Designing a minibinder against a ferritin-like protein

A binder that lies along an exposed helix has to cover its greasy side chains without stranding the polar groups between them. That was the problem on this ferritin-like domain-containing protein from Flavobacteriaceae. The site was mostly helical, with methionine, valine, leucine and aromatic residues set among polar and charged ones, and a short loop at one end.

Target sequence: METYSEKTGSKVNELLARTIDAKKGYEMAFENVKDVSLKSYFDKKVTEREMFADQLKAVIGSLGEDATETEGSMQGSAHRVWMDLKTTFSVDNNEAILEEAIRGEKKAVEDYKEVLNETYLSAQAKNIIESQLSMIQNSLATVKSLEDIN

Starting binder, a three-helix design of 93 residues: DEVIEALRRLLDLLREYIEEFEEMARRDPDARRFLRQIRYIFRLVERLYRLERKMVARNGNASEEEIEEFNEIMREIREAIREYEEILEEYDQ

Backbone model:
Amino acid sequence: METYSEKTGSKVNELLARTIDAKKGYEMAFENVKDVSLKSYFDKKVTEREMFADQLKAVIGSLGEDATETEGSMQGSAHRVWMDLKTTFSVDNNEAILEEAIRGEKKAVEDYKEVLNETYLSAQAKNIIESQLSMIQNSLATVKSLEDIN
Amino acid sequence: DEVIEALRRLLDLLREYIEEFEEMARRDPDARRFLRQIRYIFRLVERLYRLERKMVARNGNASEEEIEEFNEIMREIREAIREYEEILEEYDQ
């Protein structure tokens, strides 16, 4: 027996969880690569995902709902454990880091498309989420290109 | 010693992860499965850390037995990480 605001807030909170996971993933990537251009790229992504989180919190707040997914997901935490283990004991960390970024961004694209297709959103919320999806899709293309050249 | 520092950093990270997963495991059996494997890996890394500290304290005069033990613990760690990956792949499906 969820209201529209509760249902919509729940869906946007799922995107917030994905955004927090992405931010933490890019923070880990920043800490673990040595290449200056990769560090710069990942630092920009951390900032971008912070901005996404703030925008999603504003959307949730506009519905009269609480932002509850501010710590990320168990799935994200389990992947971060994996990455810390791999980067400590592996020789080629850049490839592993880029592959994990690709996996995360693909999942984010899926989640954003699902929310946009299955959830009625105000025009403002829809514009915010569509803009974020476009930027995530660009990030995915960039990370794939970075992986191709190592 | 870069190895000591890397292992110490990983132990600190694993302690934080263990606390995080302990909280999640109160409500989620999947978190308990991860937690068991993380704790196991923590114990192996702790053993390796202690051994490395002993070897460094001997000023580079590690015995052949100590080197063999180091390699065996490394083998166990690699296997435990592979098992963790299997748990993660299963969960992602």

The structures and effects on binding described here all came from prediction, so they are presumably sensible guesses but not measurements. Each candidate was made from the best design so far, the template, and compared with it.

The first candidate, N59G+E66D, ranked about the same as the template. Binder position 59 lay in a loop and position 66 in helix 3, and neither held a steady contact with the target before or after. The more flexible glycine and shorter acid were not kept.

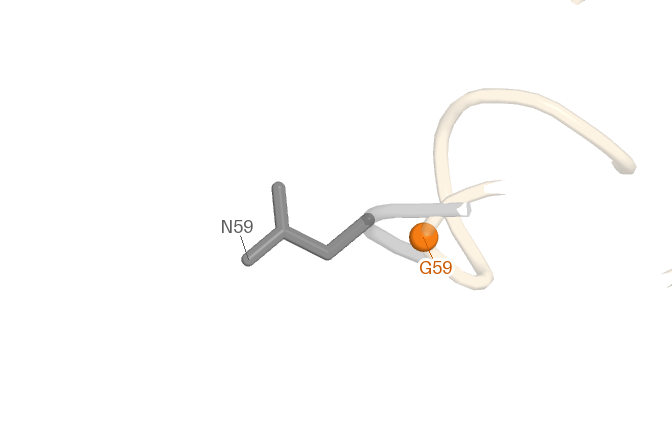
N59G, with the old side chain in gray and the new residue in orange; target residues, blue in these close-ups, are too distant to appear here. These views use one predicted model apiece and draw its polar contacts as dashes; the text goes by what most predictions agree on, which may be fewer bonds.

F21R+I81V was predicted to weaken binding greatly. In the template, F21 on helix 1 lay against target M74, S77 and A78, while I81 on helix 3 met target W82, L85 and F89. The candidate could not be placed on the target with confidence, so there were no new contacts to interpret. A charge on a largely nonpolar patch could have been responsible, as could the loss of bulk at 81.

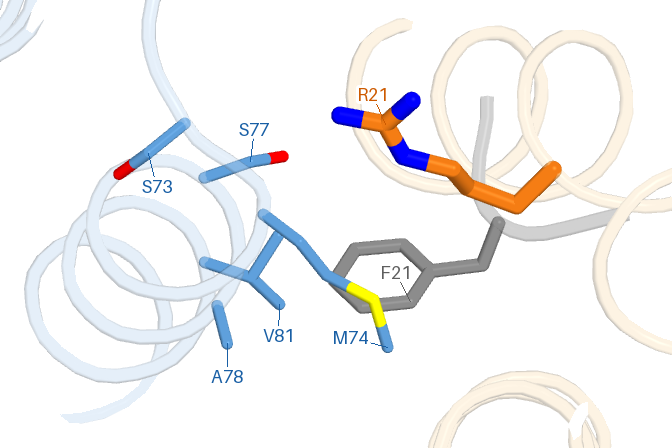
F21R beside target S73, M74, S77, A78 and V81.

For F34Q+Y91F, the predicted effect was roughly neutral. F34 on helix 2 had covered target M74 and A78, which glutamine only grazed, and binder F21 also lost touch with that methionine. On helix 3, phenylalanine at 91 kept the tyrosine's contacts with target M74 and Q75. This edge of the interface seemed tolerant, although opposing effects could have cancelled. The template stayed as it was.

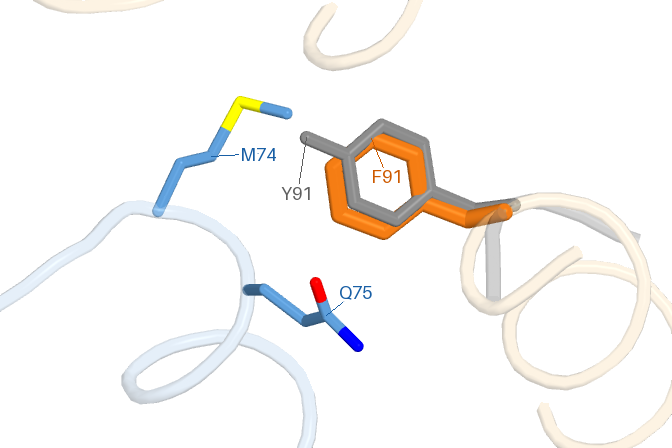
Y91F beside target M74 and Q75.

F21N+I81Y ranked far worse, again without a reliable bound arrangement. Asparagine offered a small polar group where the ring had met target M74 and A78, and tyrosine needed more room than isoleucine among target W82, L85 and F89. Both candidates that altered this pair suggested that at least one of the original side chains was important, without showing which.

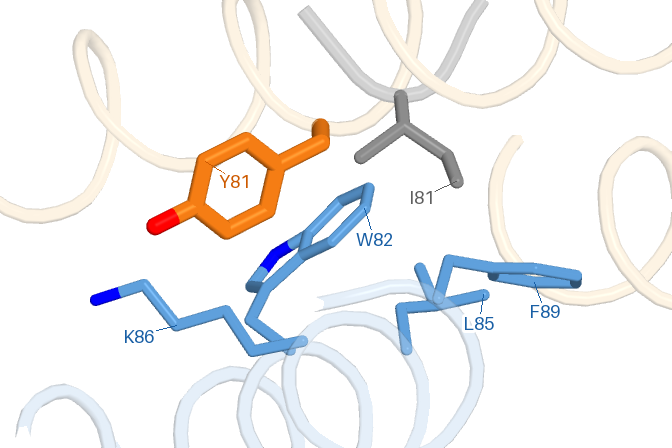
I81Y beside target W82, L85, K86 and F89.

M24R was predicted to strengthen binding. The methionine on helix 1 had simply rested against target M74. Arginine preserved that contact and added hydrogen bonds to the backbone of target G72, in the loop, and to target S77. This suited a boundary between greasy and polar surface, since arginine has a hydrocarbon stalk for packing and a tip rich in hydrogen-bond donors. The candidate became the template.

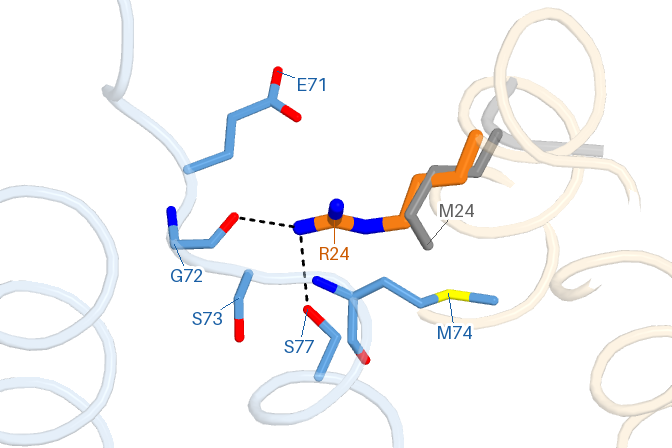
M24R beside target E71, G72, S73, M74 and S77.

With L10M, the predicted effect was negative. Leucine on helix 1 sat against target L85, T88 and F89. Methionine kept these neighbours and also reached target D84, while binder Y17 lost contact with target R80. The branched leucine may have fitted this spot more snugly than a longer, flexible chain, and it was retained.

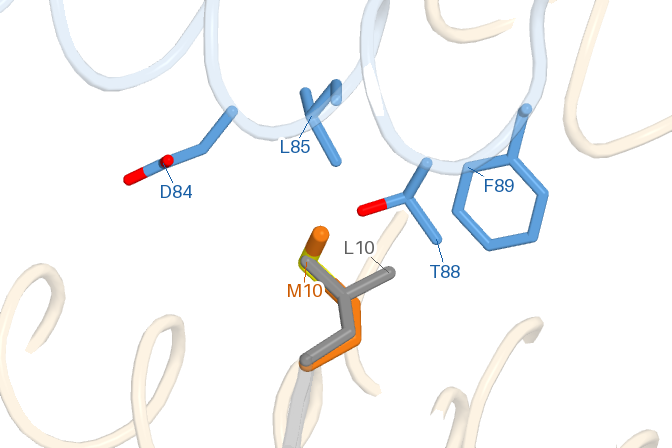
L10M beside target D84, L85, T88 and F89.

L10F+Y84F had a strongly negative predicted effect. Like methionine, phenylalanine at 10 extended to target D84, and binder Y17 again parted from target R80. Binder L7 also came away from target F89, although binder I81 gained contact with target K86. On helix 3, phenylalanine at 84 still met target A78, V81 and W82, but lacked the hydroxyl that had hydrogen-bonded to the A78 backbone. Crowding at 10 and the missing bond were both plausible costs.

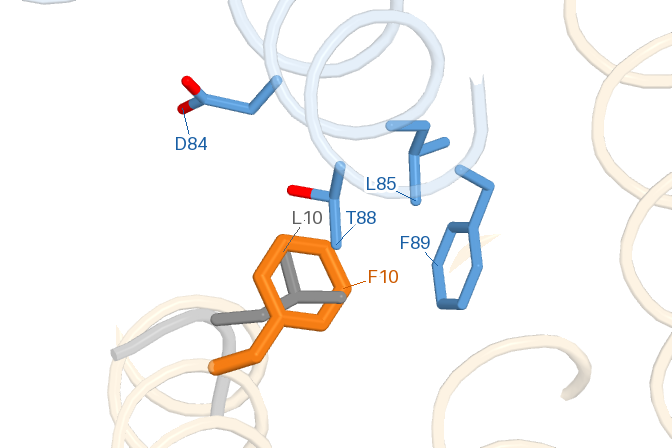
L10F beside target D84, L85, T88 and F89.

N61D+D92L ranked worse. Binder loop position 61 had no lasting target contact with either side chain. D92, at the end of helix 3, had hydrogen-bonded to target Q75 and H79, whereas leucine could only lean against them. Losing that polar pairing was the most visible explanation, though the loop substitution may have contributed.

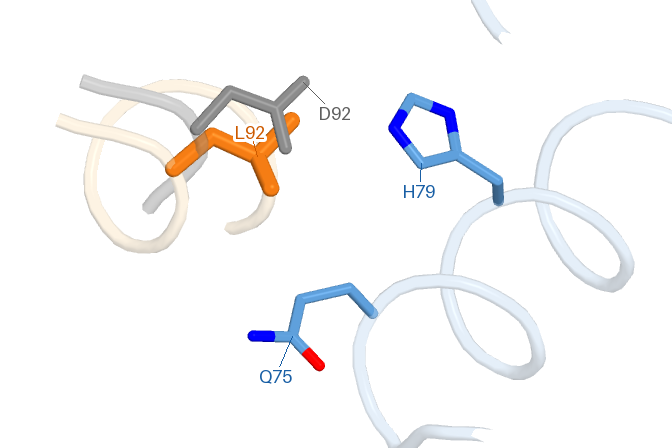
D92L beside target Q75 and H79.

The predicted effect of L51V+N71D was positive. Neither position 51 on helix 2 nor position 71 on helix 3 made a persistent contact with the target in either design, so the contacts did not explain the gain. A change in the binder's own packing or charge was conceivable. Both substitutions went into the template.

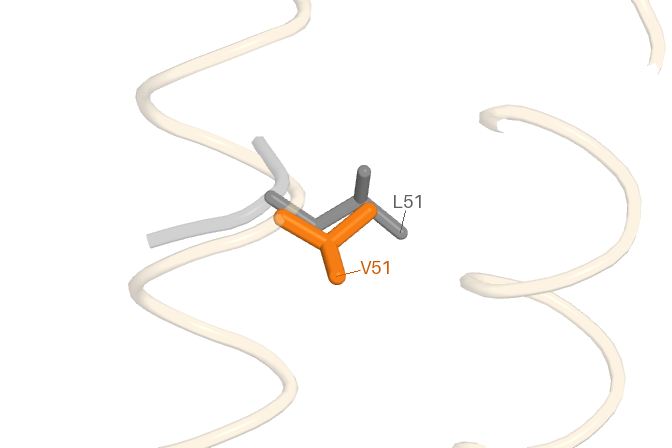
L51V, with no target residue near enough to be drawn.

R24A was predicted to weaken binding. Alanine gave up the hydrogen bonds to target G72 and S77 and scarcely reached target M74. A new contact between binder V45 and target F89 evidently did not compensate. This single substitution supported the idea that the arginine's reach and polar tip were useful.

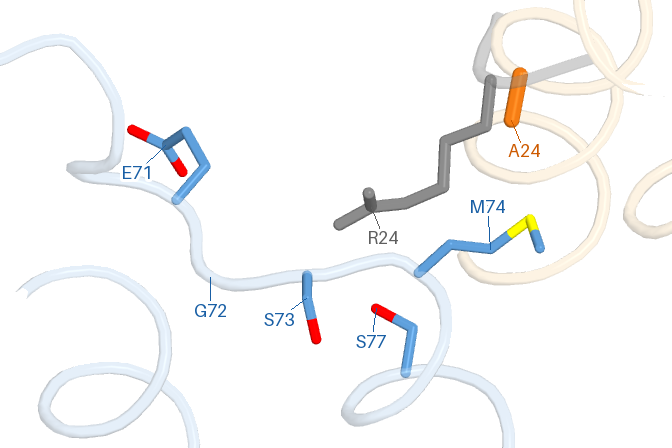
R24A beside target E71, G72, S73, M74 and S77.

I41L+R58E ranked worse than the template. On helix 2, leucine at 41 met target L85 just as isoleucine had, and position 58 formed no stable target contact with either charge. Binder V45 and L48 even gained contacts with target F89. Nothing at the interface clearly accounted for the decline, and the pair was dropped.

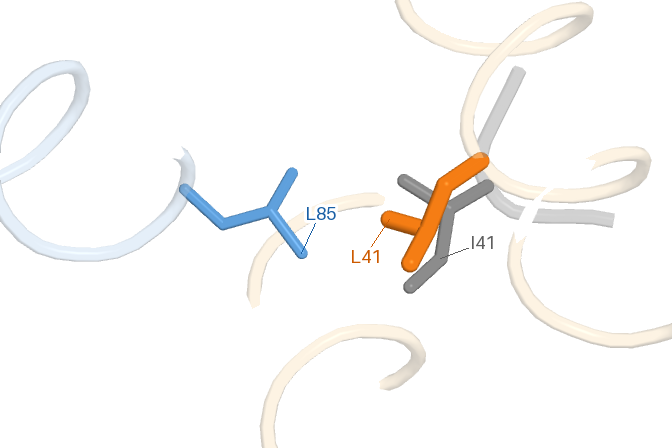
I41L beside target L85.

R24Q+E85L was predicted to weaken binding substantially. Glutamine at 24 still touched target M74 but did not reproduce the hydrogen bonds to target G72 and S77. Leucine at 85, on helix 3, lay against target W82 as glutamate had, while binder Y84 lost its packing with target A78 and gained some with target L85. The missing bonds fitted the earlier results at 24, but the blame could not be divided between the substitutions.

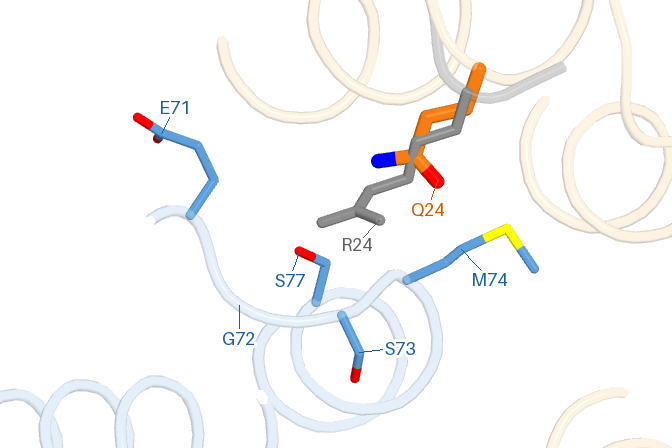
R24Q beside target E71, G72, S73, M74 and S77.

I41L+I77L ranked better. Leucine at 41 now only brushed target L85, leucine at 77 on helix 3 kept the isoleucine's contact with target F89, and binder Y84 no longer packed against target A78. The contacts offered no obvious gain, although moving a side-chain branch can change how helices nest, and leucine generally favors helices more than isoleucine does. Since I41L had also appeared in a poorer candidate, I77L was a tempting explanation, but it was never tested alone. Both were carried forward.

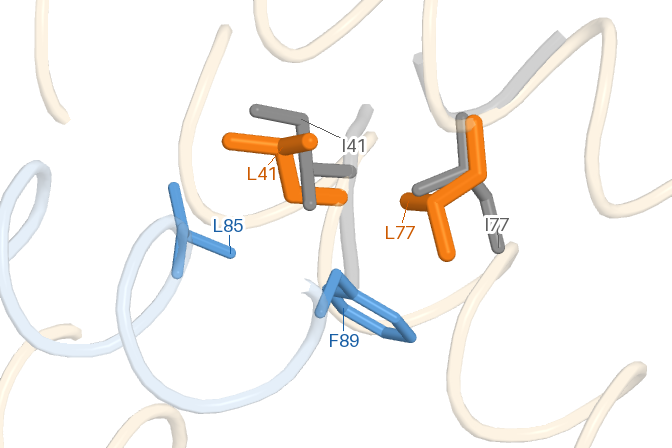
I77L and I41L beside target L85 and F89.

For Y84W+E85D, the predicted effect was strongly negative. Tryptophan at 84 kept a hydrogen bond to the target A78 backbone and packed against target A78, V81 and W82, and aspartate at 85 still met W82. Elsewhere, however, binder I38 lost target V81, and binder D92 lost its hydrogen bond to target Q75. The larger ring may have displaced neighbouring contacts, or aspartate, a poor helix former, may have unsettled helix 3.

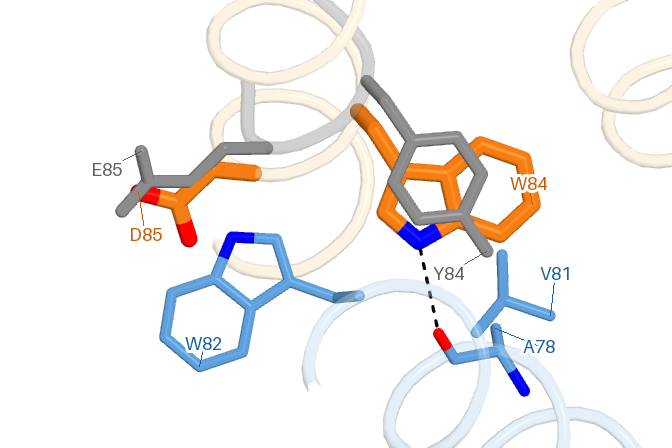
Y84W and E85D beside target A78, V81 and W82.

R24K+L88I ranked worse. In this template, R24 retained its hydrogen bond to the target G72 backbone, though no longer the one to target S77. Lysine kept the charge and the contact with target M74 but lost the G72 bond, hinting that charge alone was not enough. Isoleucine at 88 on helix 3 met target A78, H79 and W82 as leucine had, and binder Y84 regained its packing with A78. A cost from the altered branching at 88 could not be excluded.

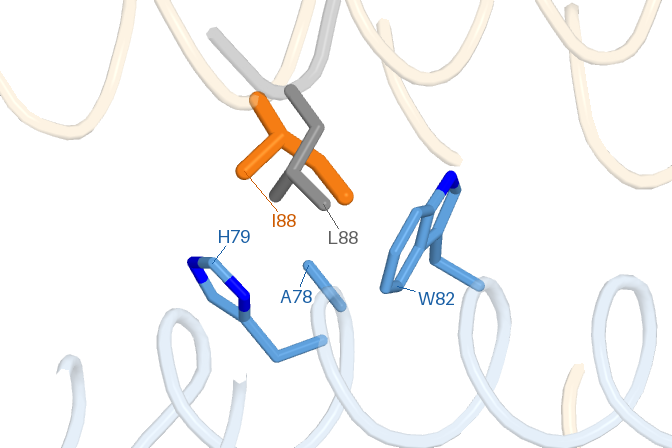
L88I beside target A78, H79 and W82.

The best design overall carried M24R+I41L+L51V+N71D+I77L. It ranked far better than the starting binder, and its interface was predicted with confidence.

Final sequence: DEVIEALRRLLDLLREYIEEFEERARRDPDARRFLRQIRYLFRLVERLYRVERKMVARNGNASEEEIEEFDEIMRELREAIREYEEILEEYDQ

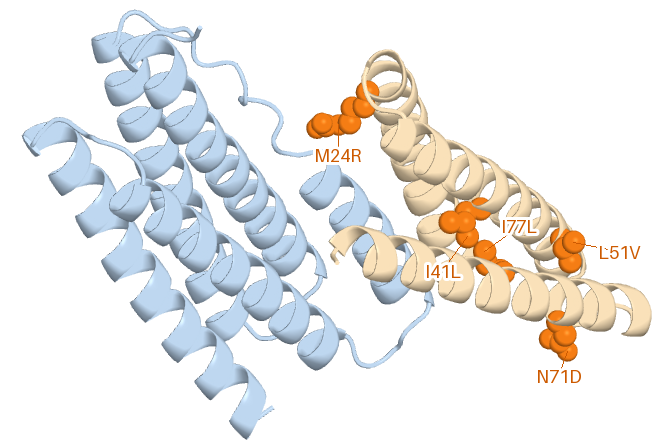
The final complex, with the target in pale blue, the binder in pale orange and the side chains that differ from the start as orange spheres.

For this target, the predictions favored a nonpolar strip bordered by well-placed hydrogen bonds. Binder L7, L10, M74, L77 and I81 gathered around target F89, with leucine preferred to methionine at 10. Binder F21 covered target M74 and A78, and binder I81, Y84, E85 and L88 lined target W82. Along the border, the clearest preference was for arginine at 24, which both packed against target M74 and reached the target G72 backbone. Binder Y17 bonded to target D84, binder E20 to target S77, binder Y84 to the target A78 backbone, and binder D92 to target Q75 and H79, although 17 and 20 were never varied.

The predictions argued against shortening the side chain at 24 or using a longer or bulkier one at 10. On the weaker evidence of paired substitutions, they also discouraged polar residues at 21, resizing 81, replacing the tyrosine at 84 or the glutamate at 85, and making 92 nonpolar. Positions 34 and 91 appeared more forgiving, and positions away from the interface were able to shift the ranking as well.